# Fitting a nanobody to a winged helix-turn-helix domain

An arginine stood out in a loop of the target, a winged helix-turn-helix domain-containing protein from Amycolatopsis. Its long, positively charged side chain met all three binding loops (CDRs) of the starting nanobody, while a tryptophan on a nearby helix offered a broad aromatic surface.

Target sequence: MTDVIERTPSQEPVVRVQGLEMNLRTGKVRLRGEAVHLTPTEFRLLRMLMLNPNRVSPGWLLERALGGDSRKVRFYVGRLRRKLGDRHHVLIRTAHGAGYRLAGRTASP

Starting nanobody: QVQLVESGGGLVQAGGSLRLSCAASGYTISNLNFGWYRQAPGKERELVAGILDSGSITYYADSVKGRFTISRDNAKNTVYLQMNSLKPEDTAVYYCAAVDSRGSGGSYWGQGTQVTVSS

Predicted complex (target, then binder):
Amino acid sequence: MTDVIERTPSQEPVVRVQGLEMNLRTGKVRLRGEAVHLTPTEFRLLRMLMLNPNRVSPGWLLERALGGDSRKVRFYVGRLRRKLGDRHHVLIRTAHGAGYRLAGRTASP
Amino acid sequence: QVQLVESGGGLVQAGGSLRLSCAASGYTISNLNFGWYRQAPGKERELVAGILDSGSITYYADSVKGRFTISRDNAKNTVYLQMNSLKPEDTAVYYCAAVDSRGSGGSYWGQGTQVTVSS
């Protein structure tokens, strides 16, 4: 069973990708059912990635989530990876020269 | 193999307009994120505008916001940069760059086109 990001019910402010679940209203995040504490900055970055699932989010897009400082993207991706237990970079993948991608199965294809 | 060719550069008076084109071949642009970059002599290359493969999200550097418009025409396999109200500080070589939006391909750059804005 594959989560479909664009098909989240309109009454639920919840986005799901792989084992991640994010409540857009409360800011609560879970990974495979376990709560994950994110700072507001980490939340905004993860939100951007989760709203463009399995597609490269360019650095310039992610910079907007971080207030326009390009140096912060790499730093906060690193922090997200650590908090999500993604030490092998298989959940958040680097697309060298292009940005980052939240890996996940698409629901339809 | 994706090849990108820019055109539309040239000499223009301050306050004038130019439209740059980036024609892609060897691949459909429907799965490419694009950026227009510029580099003035002695300066680092900077992103001035970006557009996602969907076309729904665009980016503009503060220095060009309100004056430049990036767009894409998938039927013509081409990305555009409309540059209005040009200033001498817009003088640079402009590059079109693309990256595969699915994470499986590389990045691609055009050869650049010169834009010179005279005062």

Every structure and change in binding described here was predicted by computation, and none was measured. Residues are numbered sequentially along each chain, without an antibody numbering scheme, making those landmarks target R55 and W60. All substitutions were in the nanobody, and each mutant was made from, and compared with, the best design so far.

## CDR3 and its neighbours around the target's arginine

The first mutant combined N31D in CDR1 with S101F in CDR3. Both original side chains hydrogen-bonded to target R55, and S101 also paired its backbone with that of target V56. The mutant was a far poorer predicted binder. It could not be placed reliably on the target, and the two effects could not be separated.

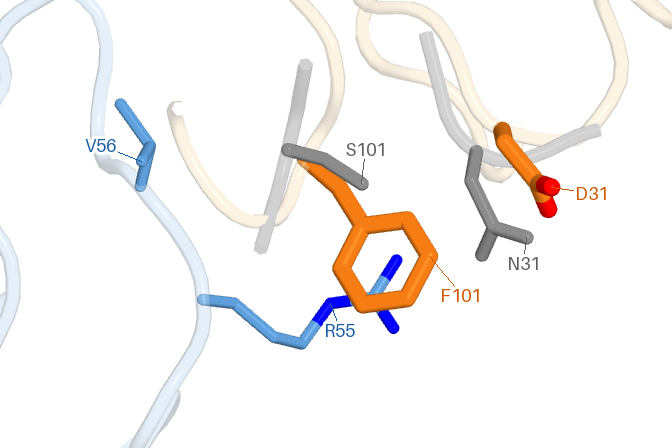
N31D and S101F near target R55 and V56, with old side chains gray, new ones orange and target residues blue. Dashes in these pictures mark polar contacts in a single prediction; some don't hold up in repeat predictions, and the text doesn't count them.

G50Y and D100E replaced residues that only grazed target W60 and V56, respectively. This pair also made a far poorer predicted binder, with no dependable pose. A tyrosine may not fit where glycine sat, although the longer acid could also have been responsible.

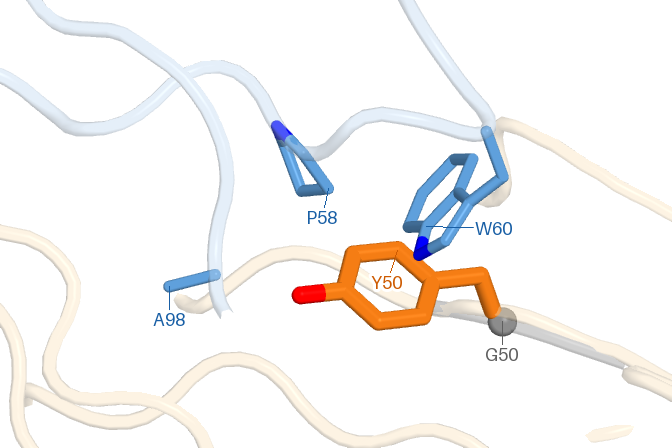
G50Y, laid onto the earlier pose, with target P58, W60 and A98.

S101P changed only the serine that bonded to target R55 and V56. The result was a far poorer predicted binder whose position was uncertain. Proline has neither a hydroxyl nor a backbone NH, so it may have undermined both interactions.

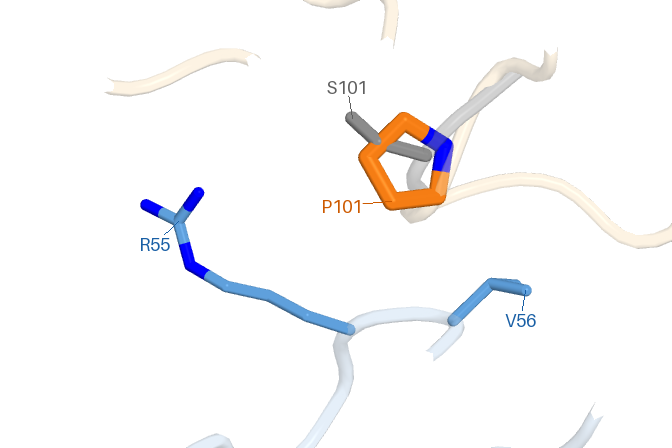
S101P beside target R55 and V56.

S101G removed the same serine's side chain, the partner of target R55. This was a poorer predicted binder, though less severely so. The backbone bond to target V56 survived while the bond to the arginine disappeared, suggesting that the hydroxyl mattered in itself.

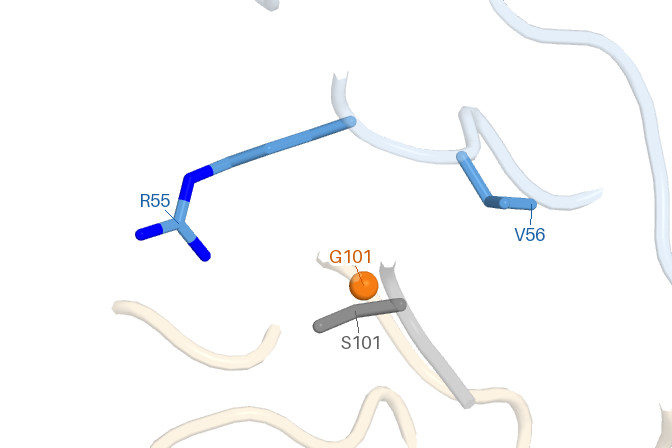
S101G beside target R55 and V56.

R102K altered a CDR3 arginine that lay against target R55 despite their shared charge. Lysine gave a poorer predicted binder. It kept the charges close but lost the packing, perhaps because it lacks the flat guanidinium group that lets arginines stack.

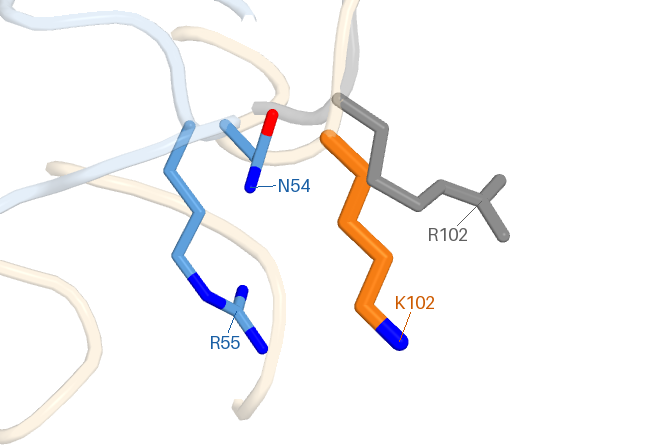
R102K with target N54 and R55.

G50V and R102S changed the glycine near target W60 and the arginine resting on target R55. Together they produced a far poorer predicted binder, without a trustworthy pose. Crowding at position 50 and lost packing at 102 were both plausible causes.

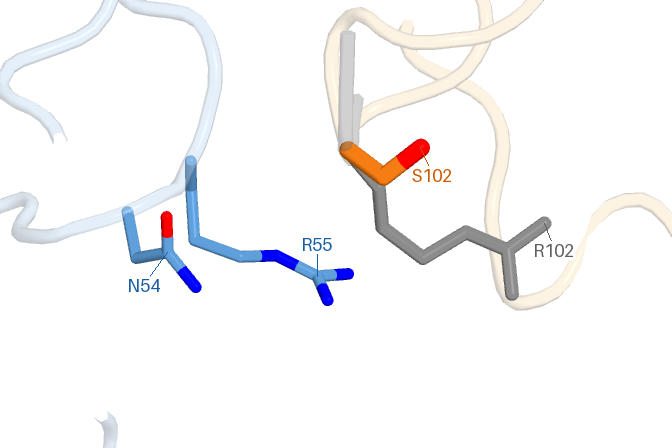
R102S, laid onto the earlier pose, with target N54 and R55.

## The target's helix and surrounding loops

Y59V shortened a CDR2 residue that rested on target W60. The mutant was a better predicted binder and became the best design so far. Valine packed against both target W60 and R64, and nanobody L52 gained contact with target N52. The compact side chain may have let CDR2 settle more snugly against the helix.

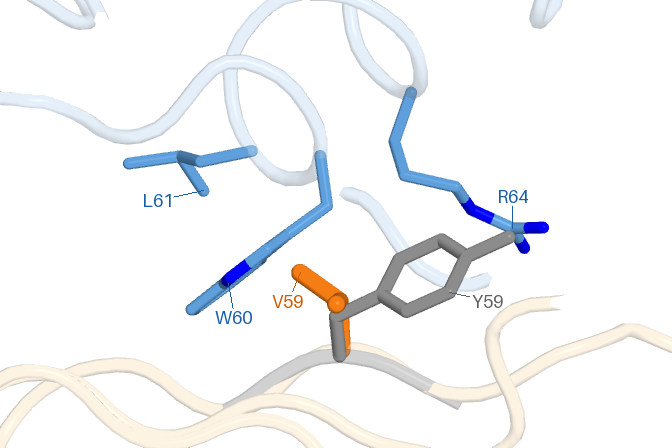
Y59V with target W60, L61 and R64, the old binder laid onto the new pose.

With V59 in place, R102I replaced an arginine that now only brushed target R55, V56 and R101. It yielded a poorer predicted binder. Isoleucine packed against target R55, but nanobody L52 lost target N52. Removing a like charge was evidently not enough, and arginine's shape may have helped position the loop.

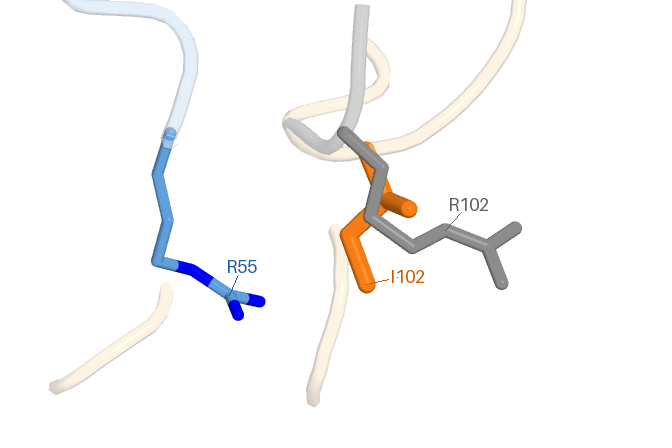
R102I beside target R55.

N33I changed a CDR1 asparagine that hydrogen-bonded to the backbone of target V56 and touched target P58. This mutant, too, was a poorer predicted binder. Isoleucine contacted target V56, P58 and W60, but the hydrogen bond vanished, as did the links from nanobody N31 to target R55 and nanobody L52 to target N52. Extra nonpolar contact apparently could not replace a well-placed polar group.

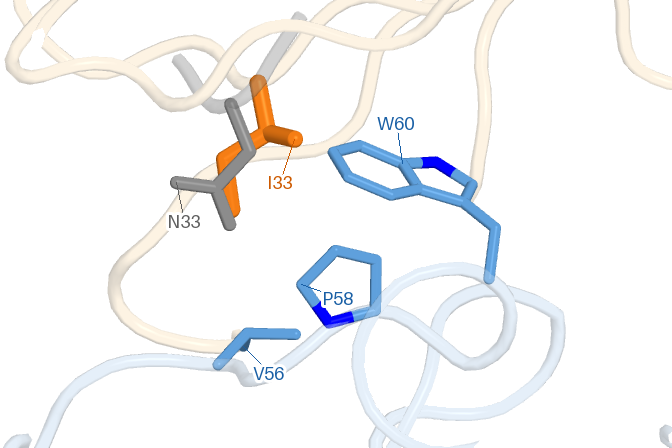
N33I among target V56, P58 and W60.

F34V and G105D came together: F34 in CDR1 scarcely reached target W60, and G105 in CDR3 had no lasting contact. The pair made a better predicted binder, and both were carried forward. V34 remained marginal, whereas D105 packed against target H96 and hydrogen-bonded to its backbone. Nanobody G106 added a backbone bond to the same histidine, although L52 lost target N52. The new CDR3 anchor was a likely explanation, but neither substitution was tested alone.

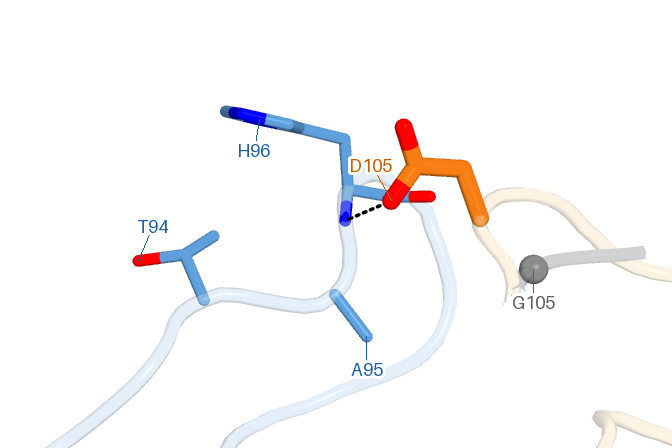
G105D with target T94, A95 and H96.

## CDR2 and CDR3 across the binding face

D53H replaced the CDR2 aspartate that formed a salt bridge with target R55. Histidine gave a better predicted binder and joined the best design so far. It lay against target R55 and hydrogen-bonded to target N52, which also regained contact with nanobody L52. A polar ring able to engage both residues seemingly outweighed the charge pair.

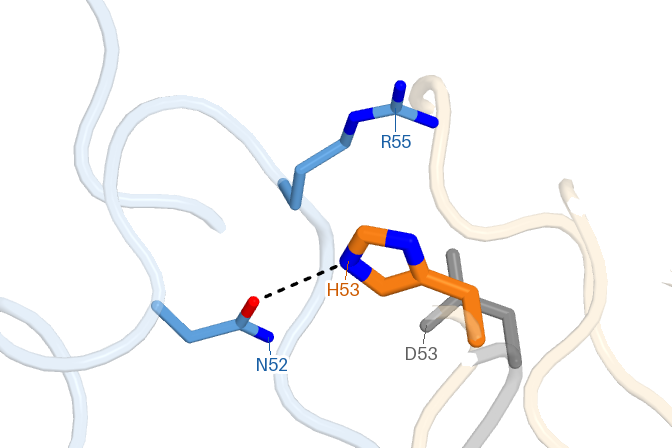
D53H with target N52 and R55.

L52I moved the branch point of a leucine that touched target N52, P58 and L61. Predicted binding was about the same, so leucine stayed. Isoleucine leaned on target W60 instead, apparently an even trade.

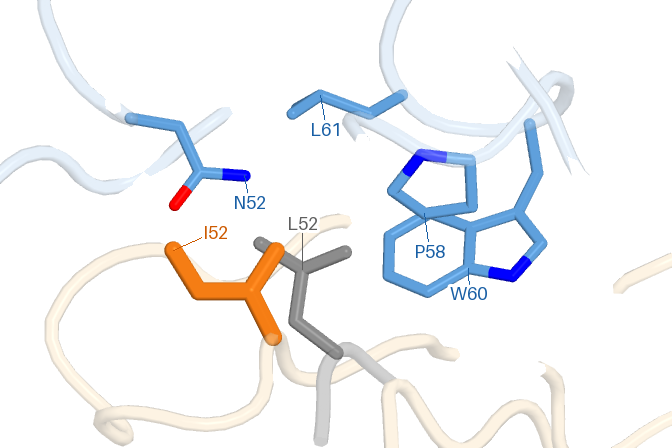
L52I among target N52, P58, W60 and L61.

S101F was then tried alone, replacing a serine that bonded to target R55 and V56 and now also packed against the arginine. A far poorer predicted binder resulted. Phenylalanine kept the packing and backbone bond, but lost the side-chain bond, and the pose shifted. Nanobody L52 and I57 gained target W60 and L61, respectively, while N31 lost its bond to target R55, and L52 and H53 lost their links to target N52. The ring probably demanded more room than the site offered.

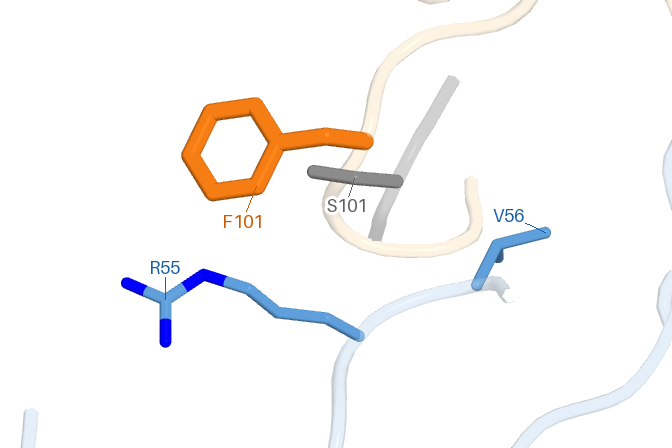
S101F beside target R55 and V56.

I51V trimmed a CDR2 residue that only skimmed target W60. The mutant was a comparable predicted binder and was not kept. Valine made similarly little contact, so the missing carbon probably mattered little.

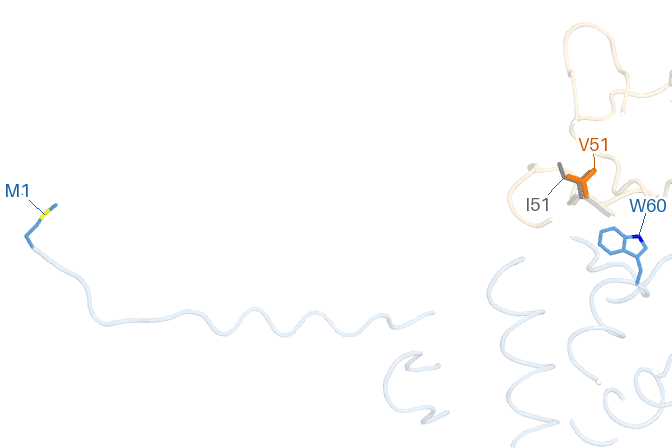
I51V with target M1 and W60.

L52I returned alongside S104A; the leucine touched target N52, P58 and L61, while the CDR3 serine grazed target A95 and A98. Predicted binding hardly moved, and neither was retained. I52 packed against target P58 and W60, A104 stayed peripheral, and nanobody S101 lost its packing on target R55, seemingly at little net cost.

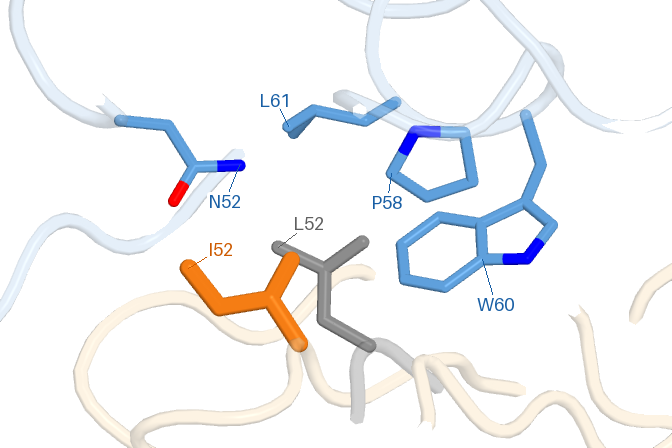
L52I with target N52, P58, W60 and L61.

G55E and I57Y changed a CDR2 glycine with no steady partner and an isoleucine in faint contact with target D3, V4, M48 and L61. The combination was a poorer predicted binder. E55 found no partner, while Y57 packed against target L61 and nanobody L52 gained target W60. These contacts did not explain the decline.

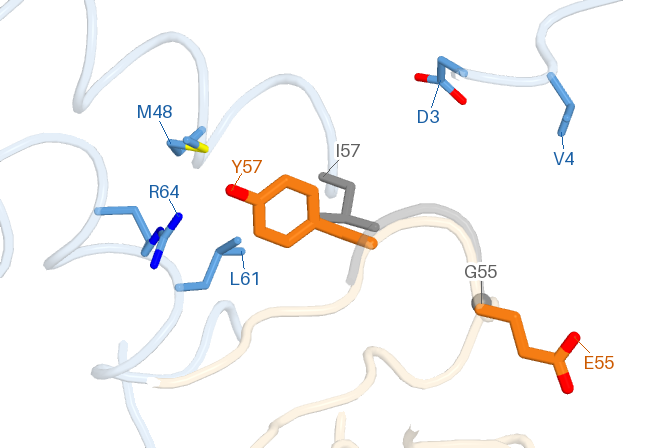
G55E and I57Y with target D3, V4, M48, L61 and R64.

S104A alone removed the hydroxyl from the serine bordering target A95 and A98. It left predicted binding essentially unchanged and was set aside. Alanine made the same glancing contacts, suggesting that this hydroxyl was dispensable.

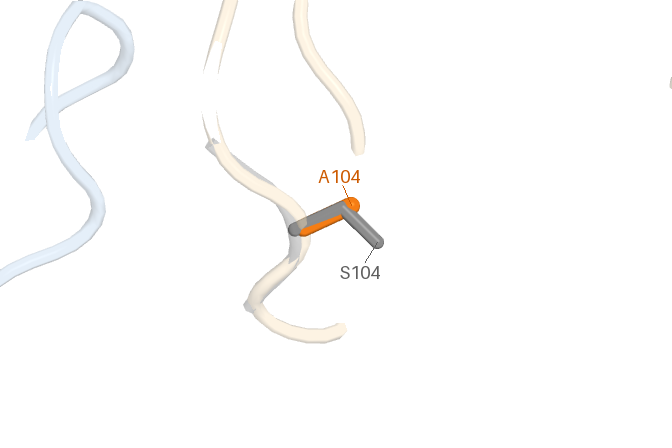
S104A, with no target residue close enough to be drawn.

I51V and L52I were combined, changing the residue that skimmed target W60 and its neighbour on target N52, P58 and L61. The mutant was a similar predicted binder and was not adopted. V51 stayed marginal and I52 rested on target P58 and W60, consistent with both positions tolerating closely related side chains.

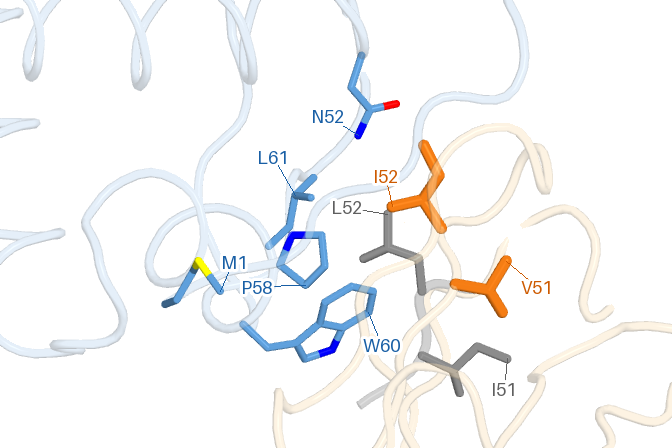
I51V and L52I with target M1, N52, P58, W60 and L61.

S101Y put a hydroxyl-bearing ring in place of the serine that held target R55 and V56. This was a far poorer predicted binder. Tyrosine retained the packing and backbone bond, but its hydroxyl did not take over serine's bond. Nanobody I57 gained target L61, while N31 lost its bond to target R55, and L52 and H53 lost their links to target N52. As with phenylalanine, bulk probably disturbed the surrounding network.

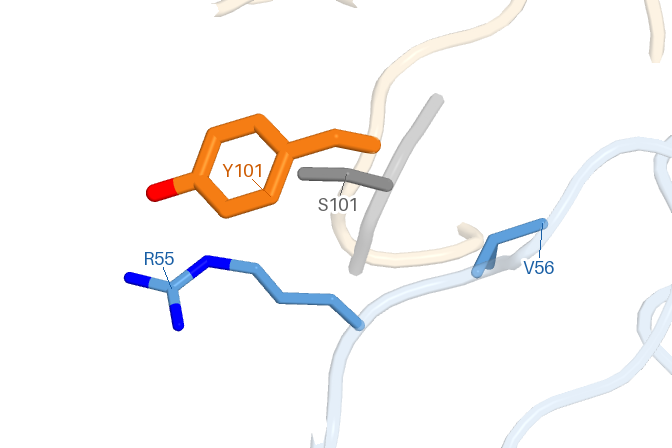
S101Y beside target R55 and V56.

## The interface as a whole

The best design overall carried F34V, D53H, Y59V and G105D. It was a far better predicted binder than the starting nanobody, with a confidently modelled interface.

Final nanobody: QVQLVESGGGLVQAGGSLRLSCAASGYTISNLNVGWYRQAPGKERELVAGILHSGSITVYADSVKGRFTISRDNAKNTVYLQMNSLKPEDTAVYYCAAVDSRGSDGSYWGQGTQVTVSS

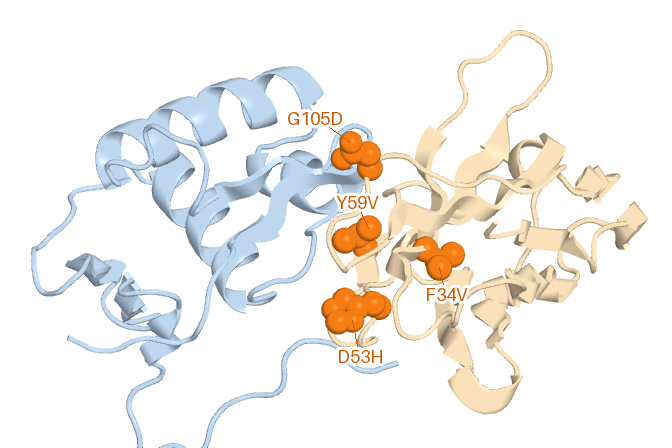
The final complex, with the target pale blue, the nanobody pale orange and the side chains changed from the start as orange spheres.

The predictions favored a nanobody that surrounded target R55 and the backbone of target V56 with compact hydrogen-bonding residues: N31, N33 and especially S101. Beside them, histidine at 53 linked target R55 and N52, and arginine at 102 fared better than lysine or isoleucine. Along the target's helix they favored aliphatic packing, with leucine at 47, valine at 59 and either leucine or isoleucine at 52. Nanobody D105 and G106, in a design also carrying V34, added an anchor on the backbone of target H96.

The predictions argued against aromatic rings, proline or glycine at 101, and against exchanging the polar group at 33 for isoleucine. Enlarging G50 also looked risky, though it was only tried alongside other substitutions. Around this target's arginine, added packing was favored when the neighbouring hydrogen bonds stayed intact.